# Design review: a nanobody against a Microvirga KTSC domain-containing protein

The target was a KTSC domain-containing protein from Microvirga, possibly a single domain of it.

Target sequence: MSGYDRSSSQEAANIQTFGSDVKDATVLSEGNVFVVQVETAQGDFFSLPHTSYAAASATAERLLCA

The site centred on a β-strand, flanked by loops, other strands and helical patches. A 117-residue nanobody met it with its three CDR loops and part of its framework.

Starting nanobody: QVQLQESGGGLVQAGGSLRLSCAASGSTISTNTMGWYRQAPGKQRELVAVILLTFTDYADSVKGRFTISRDNAKNTVYLQMDSLRPEDTAVYYCNAIVNGRGNEDYWGQGTQVTVSS

Computed backbone of the complex, before any changes:
């Protein structure tokens, strides 16, 4: 996924999930939970807890990849 | 103010199944990040499963055995727990994160799940 422009299918999936495309996705560590903080193009924020840093990092990479 | 009420906990033999329910009021759950956490005595609370729309994630220890789902019409999230093991014994808590310009966390009171061998 790295090195590609955002694909139209990932943009569509982001719009379906978050209501608009994803502007930024950042992994935050909160104790033993790893949260992907998603900022949408419309300026909304979504929190996606994950059980591991690897899972959180993969999610953030996917949401931004295309 | 969001309130979360868990139900469905109890005593079950190893290999058995339970379905936990978390009924929400004060907010529709459709855009919330909904989660199940558990805490056994003397242990740190851990994330078990999370759902936001079509996104889901599970702790490795429960993957393939537990399923998170939701019913937006009933404003309720579920945790189906199959192939239960004694190590699944814990208090299970429902969590809601109300997404938006600022996120707010809400927790239920918890429901006890006890798995006997």

All structures and outcomes here were computed, and none was measured in the laboratory. Numbering is sequential along each chain and follows no antibody scheme. Each variant was compared with the working design, the best up to that point.

## CDR2 and the central strand

The first swap, Leu53Lys, replaced a CDR2 leucine that rested against target Thr17. The variant ranked higher and became the working design. Lysine kept that contact, while binder Leu52 gained packing with target Thr17 and Phe18, and binder Thr33 lost touch with target Pro49. The benefit may have come from seating the neighbouring leucine better against the helix.

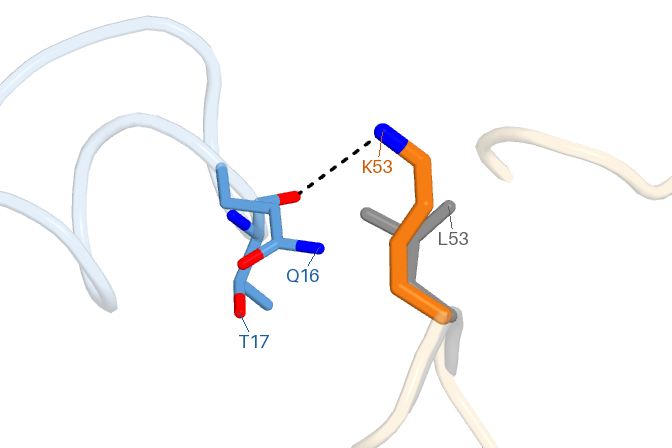
Leu53Lys, with the old side chain in gray, the new one in orange, and target Gln16 and Thr17 in blue. The close-ups each come from a single predicted structure, whose polar contacts are dashed; some don't hold up in repeat predictions, and the text doesn't count them.

Asp57His/Asn103Glu changed a CDR2 aspartate that touched target His50 and hydrogen-bonded to the Thr51 backbone, and a CDR3 asparagine that bonded to target Ser47. It ranked far lower. No reliable pose emerged, so the contacts could not explain the drop, and neither swap could be singled out.

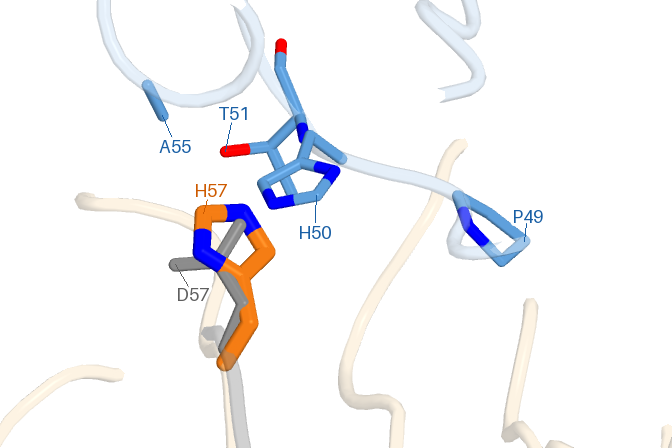
Asp57His, with the variant laid onto the earlier pose, beside target Pro49, His50, Thr51 and Ala55.

In Thr33Ser/Gly100Leu, the original CDR1 threonine hydrogen-bonded to the backbone of target Ser47, and the CDR3 glycine paired backbone to backbone with target Phe45. This variant was far inferior by the score. Serine preserved its bond, but leucine only grazed Phe45, and binder Leu52 lost contact with target Thr17. The broken backbone pairing was a plausible cause, though neither swap was tested alone.

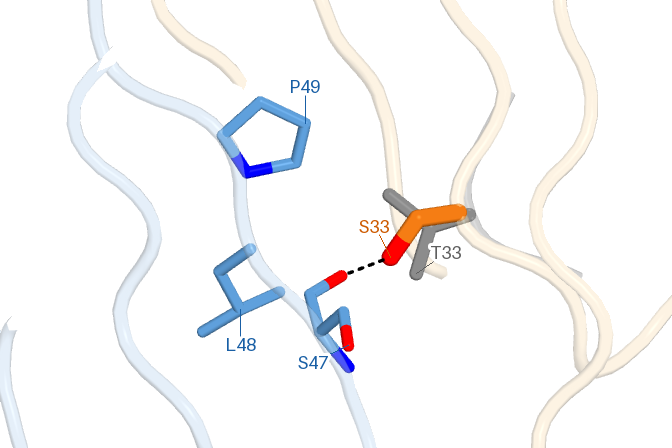
Thr33Ser beside target Ser47, Leu48 and Pro49.

Thr54Ile altered a CDR2 residue that only brushed target Thr17. The ranking hardly moved, and the swap was not kept. Isoleucine reached target Ala13 and Gln16, but this peripheral packing apparently added little.

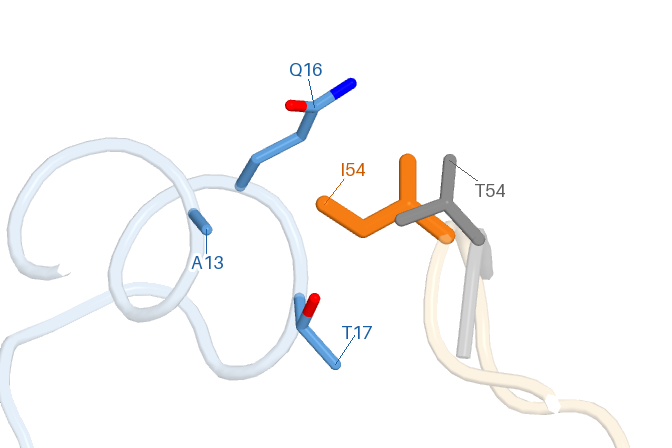
Thr54Ile with target Ala13, Gln16 and Thr17.

## CDR3 and CDR2 along the strand

Asn103Leu removed the CDR3 amide that hydrogen-bonded to target Ser47. It ranked lower than the working design. Leucine found no stable contact, binder Asn99 lost its hold on target Phe46 and Ser47, and binder Asp57 lost its bond to the target Thr51 backbone. In this version of the loop, the asparagine probably helped to position its neighbours.

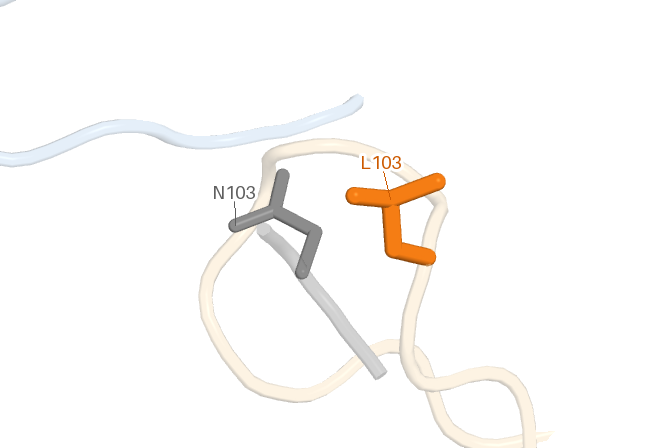
Asn103Leu, with the old binder laid onto the new pose and no target residue near enough to draw.

Gly100Ile/Arg101Tyr replaced CDR3 residues that bonded to the target backbone at Phe45 and Gly43, respectively. The pair was inferior by the score. Tyrosine lay against Phe45, but isoleucine made no lasting contact, and binder Asn99 lost its bond to the target Ser47 backbone. Aromatic packing seemed a poor substitute for those hydrogen bonds.

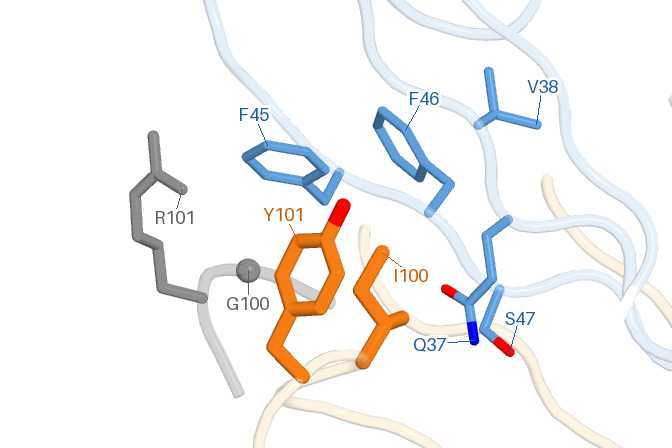
Gly100Ile/Arg101Tyr, with the old binder laid onto the new pose, near target Gln37, Val38, Phe45, Phe46 and Ser47.

Val50Leu lengthened a CDR2 side chain that sat against target Pro49. The variant ranked lower. Leucine also reached target Leu48, and binder Phe55 met target Thr59, but the bond from binder Asp57 to the target Thr51 backbone disappeared. The extra bulk may have nudged CDR2 out of register.

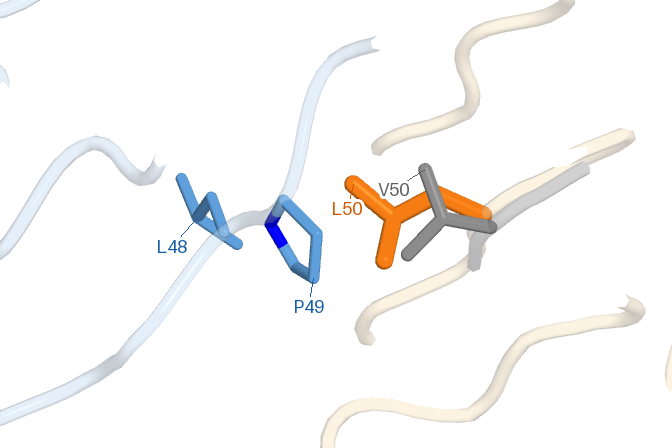
Val50Leu next to target Leu48 and Pro49.

Asn99Tyr put a ring where the CDR3 asparagine had touched target Phe46 and hydrogen-bonded to the Ser47 backbone. It ranked far lower. Tyrosine kept the packing and binder Thr33 regained target Pro49, but the hydrogen bond was gone, probably because the large side chain could not reproduce the amide's geometry.

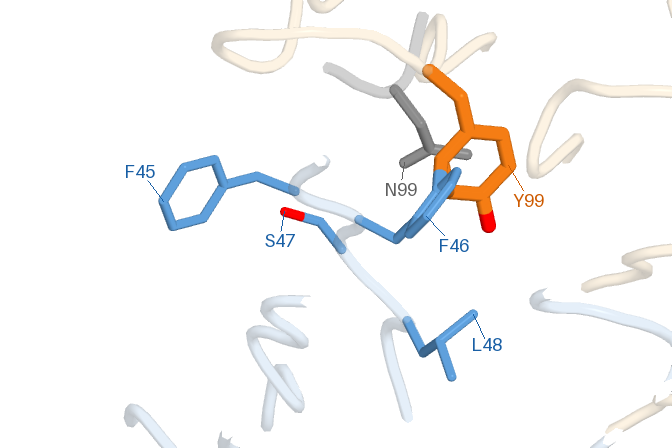
Asn99Tyr with target Phe45, Phe46, Ser47 and Leu48.

Asn99Ser tried a small hydroxyl side chain in place of the same asparagine beside target Phe46 and Ser47. By the score, it was inferior. Serine also kept the packing and lost the bond, although binder Lys53 gained a bond to the target Gln16 backbone and binder Asn103 touched target Phe45. Together, the variants at this position suggested that the amide's hydrogen bond mattered.

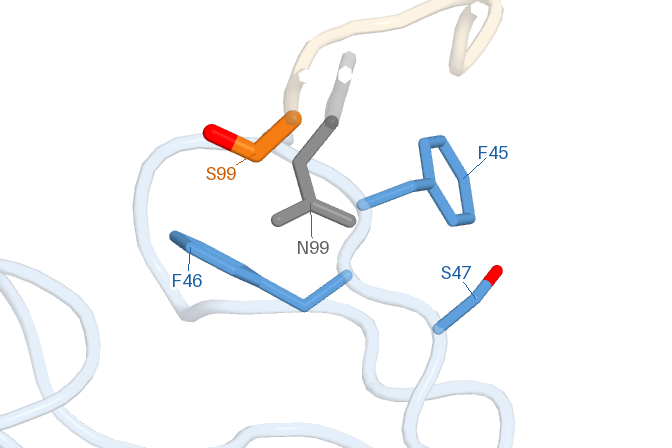
Asn99Ser with target Phe45, Phe46 and Ser47.

## The hydrophobic patch between helix and strand

Leu52Pro changed the CDR2 leucine nestled among target Thr17, Phe18, Phe46 and Leu48. The variant was far inferior by the score and could not be placed on the target with confidence. Proline has a shorter reach and restricts the backbone, so it may have both vacated the patch and distorted the loop.

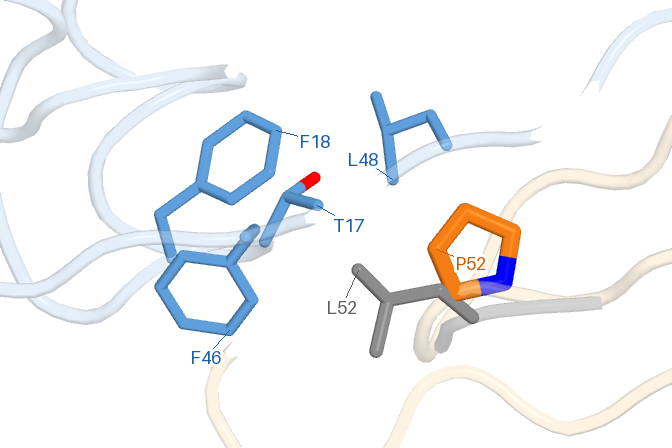
Leu52Pro with target Thr17, Phe18, Phe46 and Leu48.

Leu52Phe placed an aromatic ring where the leucine met that same patch. It ranked higher and was carried forward. Phenylalanine retained the same partners, and binder Asp57 gained a hydrogen bond to target Thr51. The broader ring probably filled the space beside target Phe18 and Phe46 more completely.

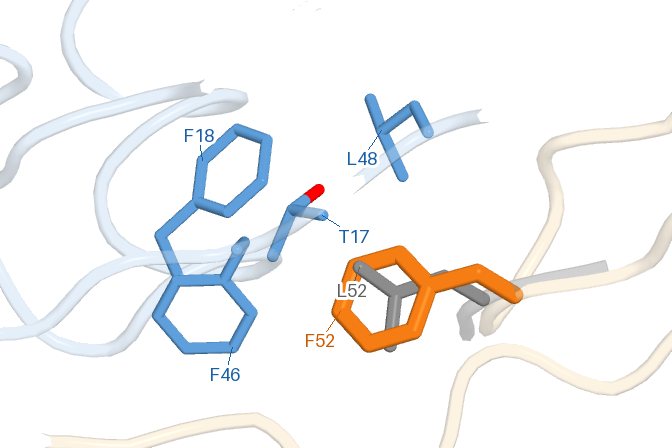
Leu52Phe with target Thr17, Phe18, Phe46 and Leu48.

## The target strand from Asp44 to His50

Gly100Pro stiffened CDR3 at the glycine that paired with the target Phe45 backbone. It ranked about level with the working design, and glycine stayed. Proline leaned on target Asp44 and Phe46, while the backbones of binder Arg101 and Gly102 took over the pairing with Phe45. Binder Gly102 also bonded to target Ser47 as binder Asn103 let go of it. This rearrangement seemed to compensate for proline's missing backbone NH.

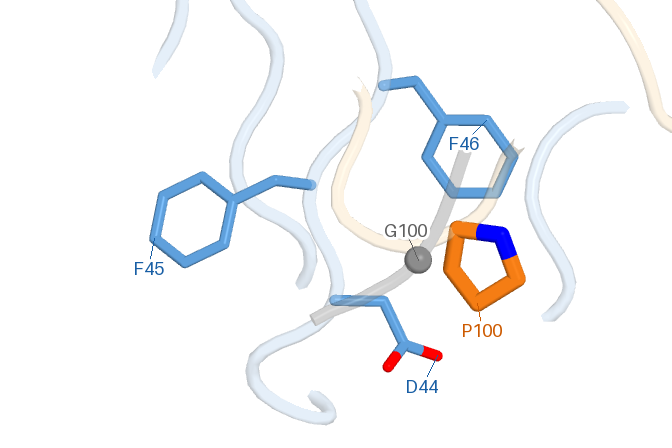
Gly100Pro beside target Asp44, Phe45 and Phe46.

Phe55Val shortened a CDR2 side chain that lay against target Leu48 and His50. The result ranked far lower. Valine held no consistent contact, presumably because it was too short to reach the strand.

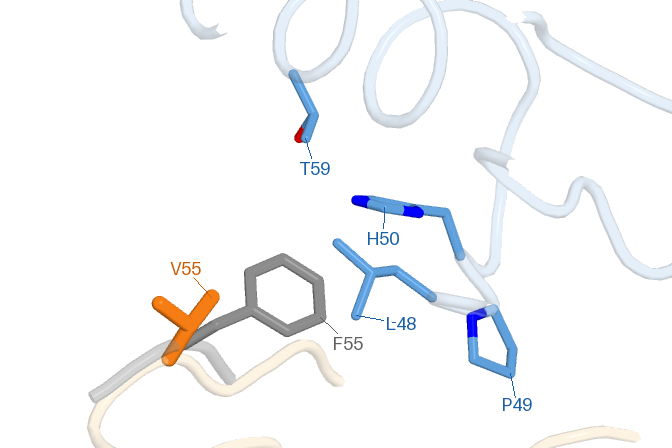
Phe55Val with target Leu48, Pro49, His50 and Thr59.

Phe55Leu exchanged the same ring over target Leu48 and His50 for a longer aliphatic group than valine. The ranking was essentially unchanged, and phenylalanine was retained. Leucine only skimmed target Leu48 and Arg62, while binder Asp57 gained packing with target Thr51. Hydrophobic reach appeared to matter more here than aromaticity.

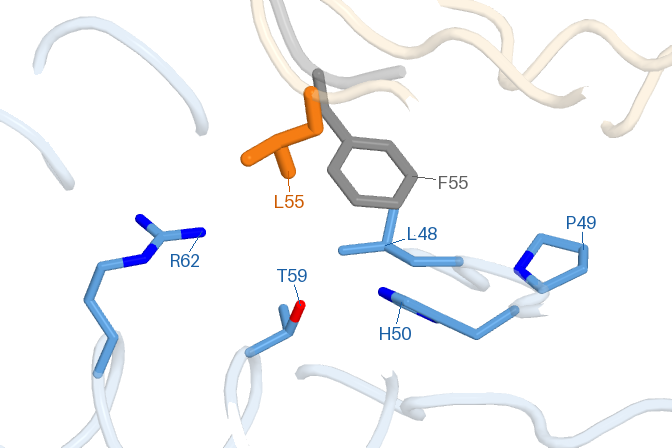
Phe55Leu with target Leu48, Pro49, His50, Thr59 and Arg62.

Thr33Leu replaced the CDR1 threonine that bonded to the target Ser47 backbone and, in this working design, touched target Pro49. It proved far inferior by the score. Leucine packed against target Leu48 and Pro49 but had no hydroxyl for the bond. Binder Ile97 and Asn99 also lost their contacts with Ser47, and binder Gly100 its pairing with target Phe45, suggesting that the bulk had pried CDR3 from the strand. New contacts from binder Lys53 to target Thr17 and binder Ala59 to target Thr51 did not compensate.

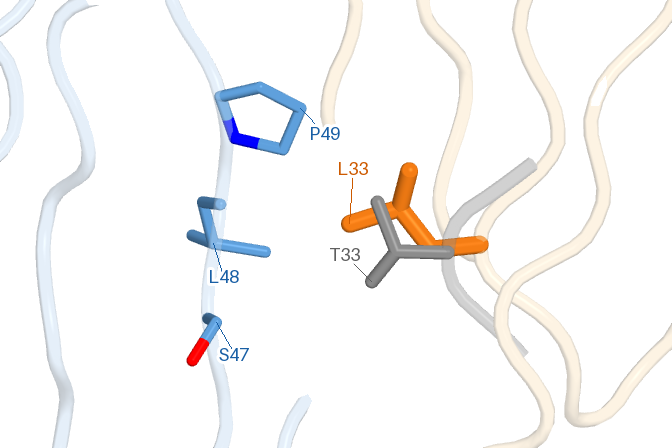
Thr33Leu beside target Ser47, Leu48 and Pro49.

Phe55Tyr added a hydroxyl to the ring that covered target Leu48 and His50. This variant ranked lower. Tyrosine hydrogen-bonded to target His50 and the Pro49 backbone and still touched His50, but it left Leu48. Satisfying the hydroxyl may have drawn the ring away from its hydrophobic partner.

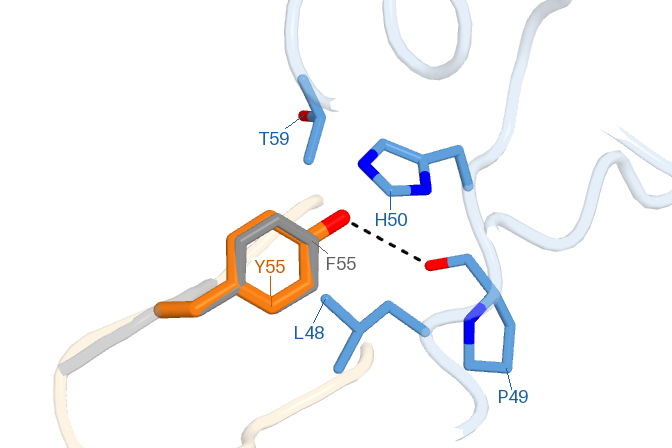
Phe55Tyr with target Leu48, Pro49, His50 and Thr59.

## CDR3 around target Phe45

Gly102Arg/Asn103Leu changed a CDR3 glycine with no stable target contact and the asparagine that touched target Phe45 and bonded to Ser47. The variant was superior by the score and became the working design. Arginine made no lasting contact, but leucine settled against target Gln37, Phe45, Phe46 and Ser47, and binder Arg101 gained a bond to the target Gly43 backbone. Asn103Leu alone had ranked lower, so context seemed decisive. Arg102 may have reshaped the loop, though the binder had also acquired Phe52 in the meantime.

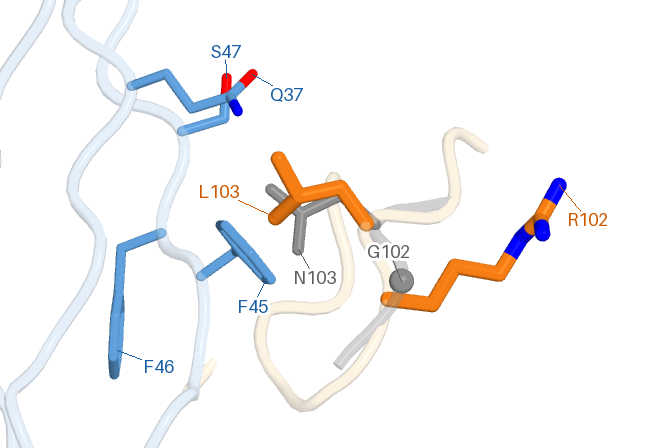
Gly102Arg/Asn103Leu with target Gln37, Phe45, Phe46 and Ser47.

Ile97Leu/Gly100Thr altered the CDR3 isoleucine resting on target Ser47 and Pro49 and the glycine paired with target Phe45. It ranked far lower. Leucine kept the isoleucine's partners, but threonine lost the pairing and only brushed target Gln37, Phe45 and Ser47. Binder Arg101 lost its bonds to the target backbone at Gln42 and Gly43, and binder Leu103 left target Gln37. The contacts pointed toward the branched threonine disturbing the loop, although its effect was not isolated.

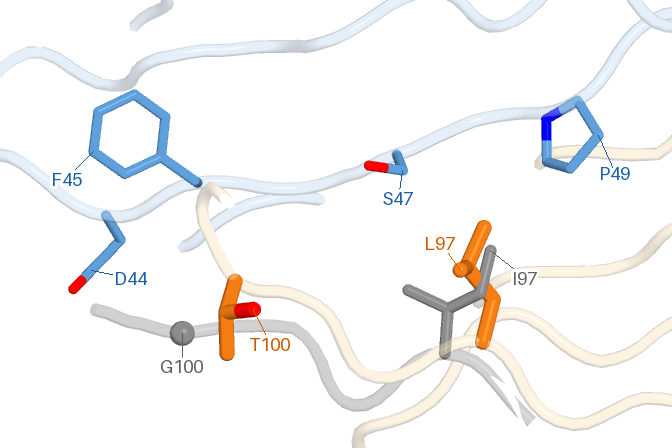
Ile97Leu/Gly100Thr with target Asp44, Phe45, Ser47 and Pro49.

## The whole interface

The best design carried Leu52Phe/Leu53Lys/Gly102Arg/Asn103Leu. It ranked far higher than the starting nanobody, and its interface was predicted with confidence.

Final nanobody: QVQLQESGGGLVQAGGSLRLSCAASGSTISTNTMGWYRQAPGKQRELVAVIFKTFTDYADSVKGRFTISRDNAKNTVYLQMDSLRPEDTAVYYCNAIVNGRRLEDYWGQGTQVTVSS

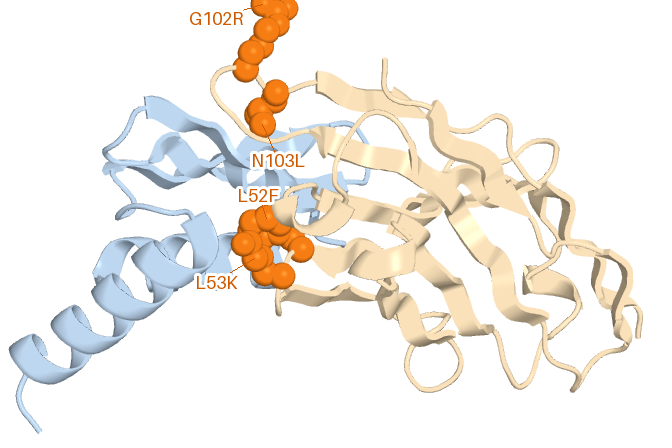
The final complex, with the target in pale blue, the binder in pale orange and the side chains that differ from the start as orange spheres.

The predictions favored a binder that hydrogen-bonded to the backbone of the target's central strand. That meant compact polar side chains, binder Thr33 and Asn99, facing target Ser47, and CDR3 backbone pairing with target Phe45. Binder Gly100 supplied that pairing, and proline was tolerated when its neighbours took over. Binder Asp57 and Arg101 held the target loops at either end.

Around these bonds, the predictions favored hydrophobic packing: binder Phe52 between helix and strand, Val50 against target Pro49, and phenylalanine or leucine at binder position 55. Lysine was preferred to leucine at binder position 53, while Leu103 was favored only in the design that also carried Arg102 and Phe52.

On the binder, they disfavored leucine at 33 or 50, proline at 52, valine or tyrosine at 55, and tyrosine or serine at 99. Every variant with a branched residue at 100 also ranked lower, though each carried a second swap. Added packing generally did not make up for lost hydrogen bonds to the target's backbone.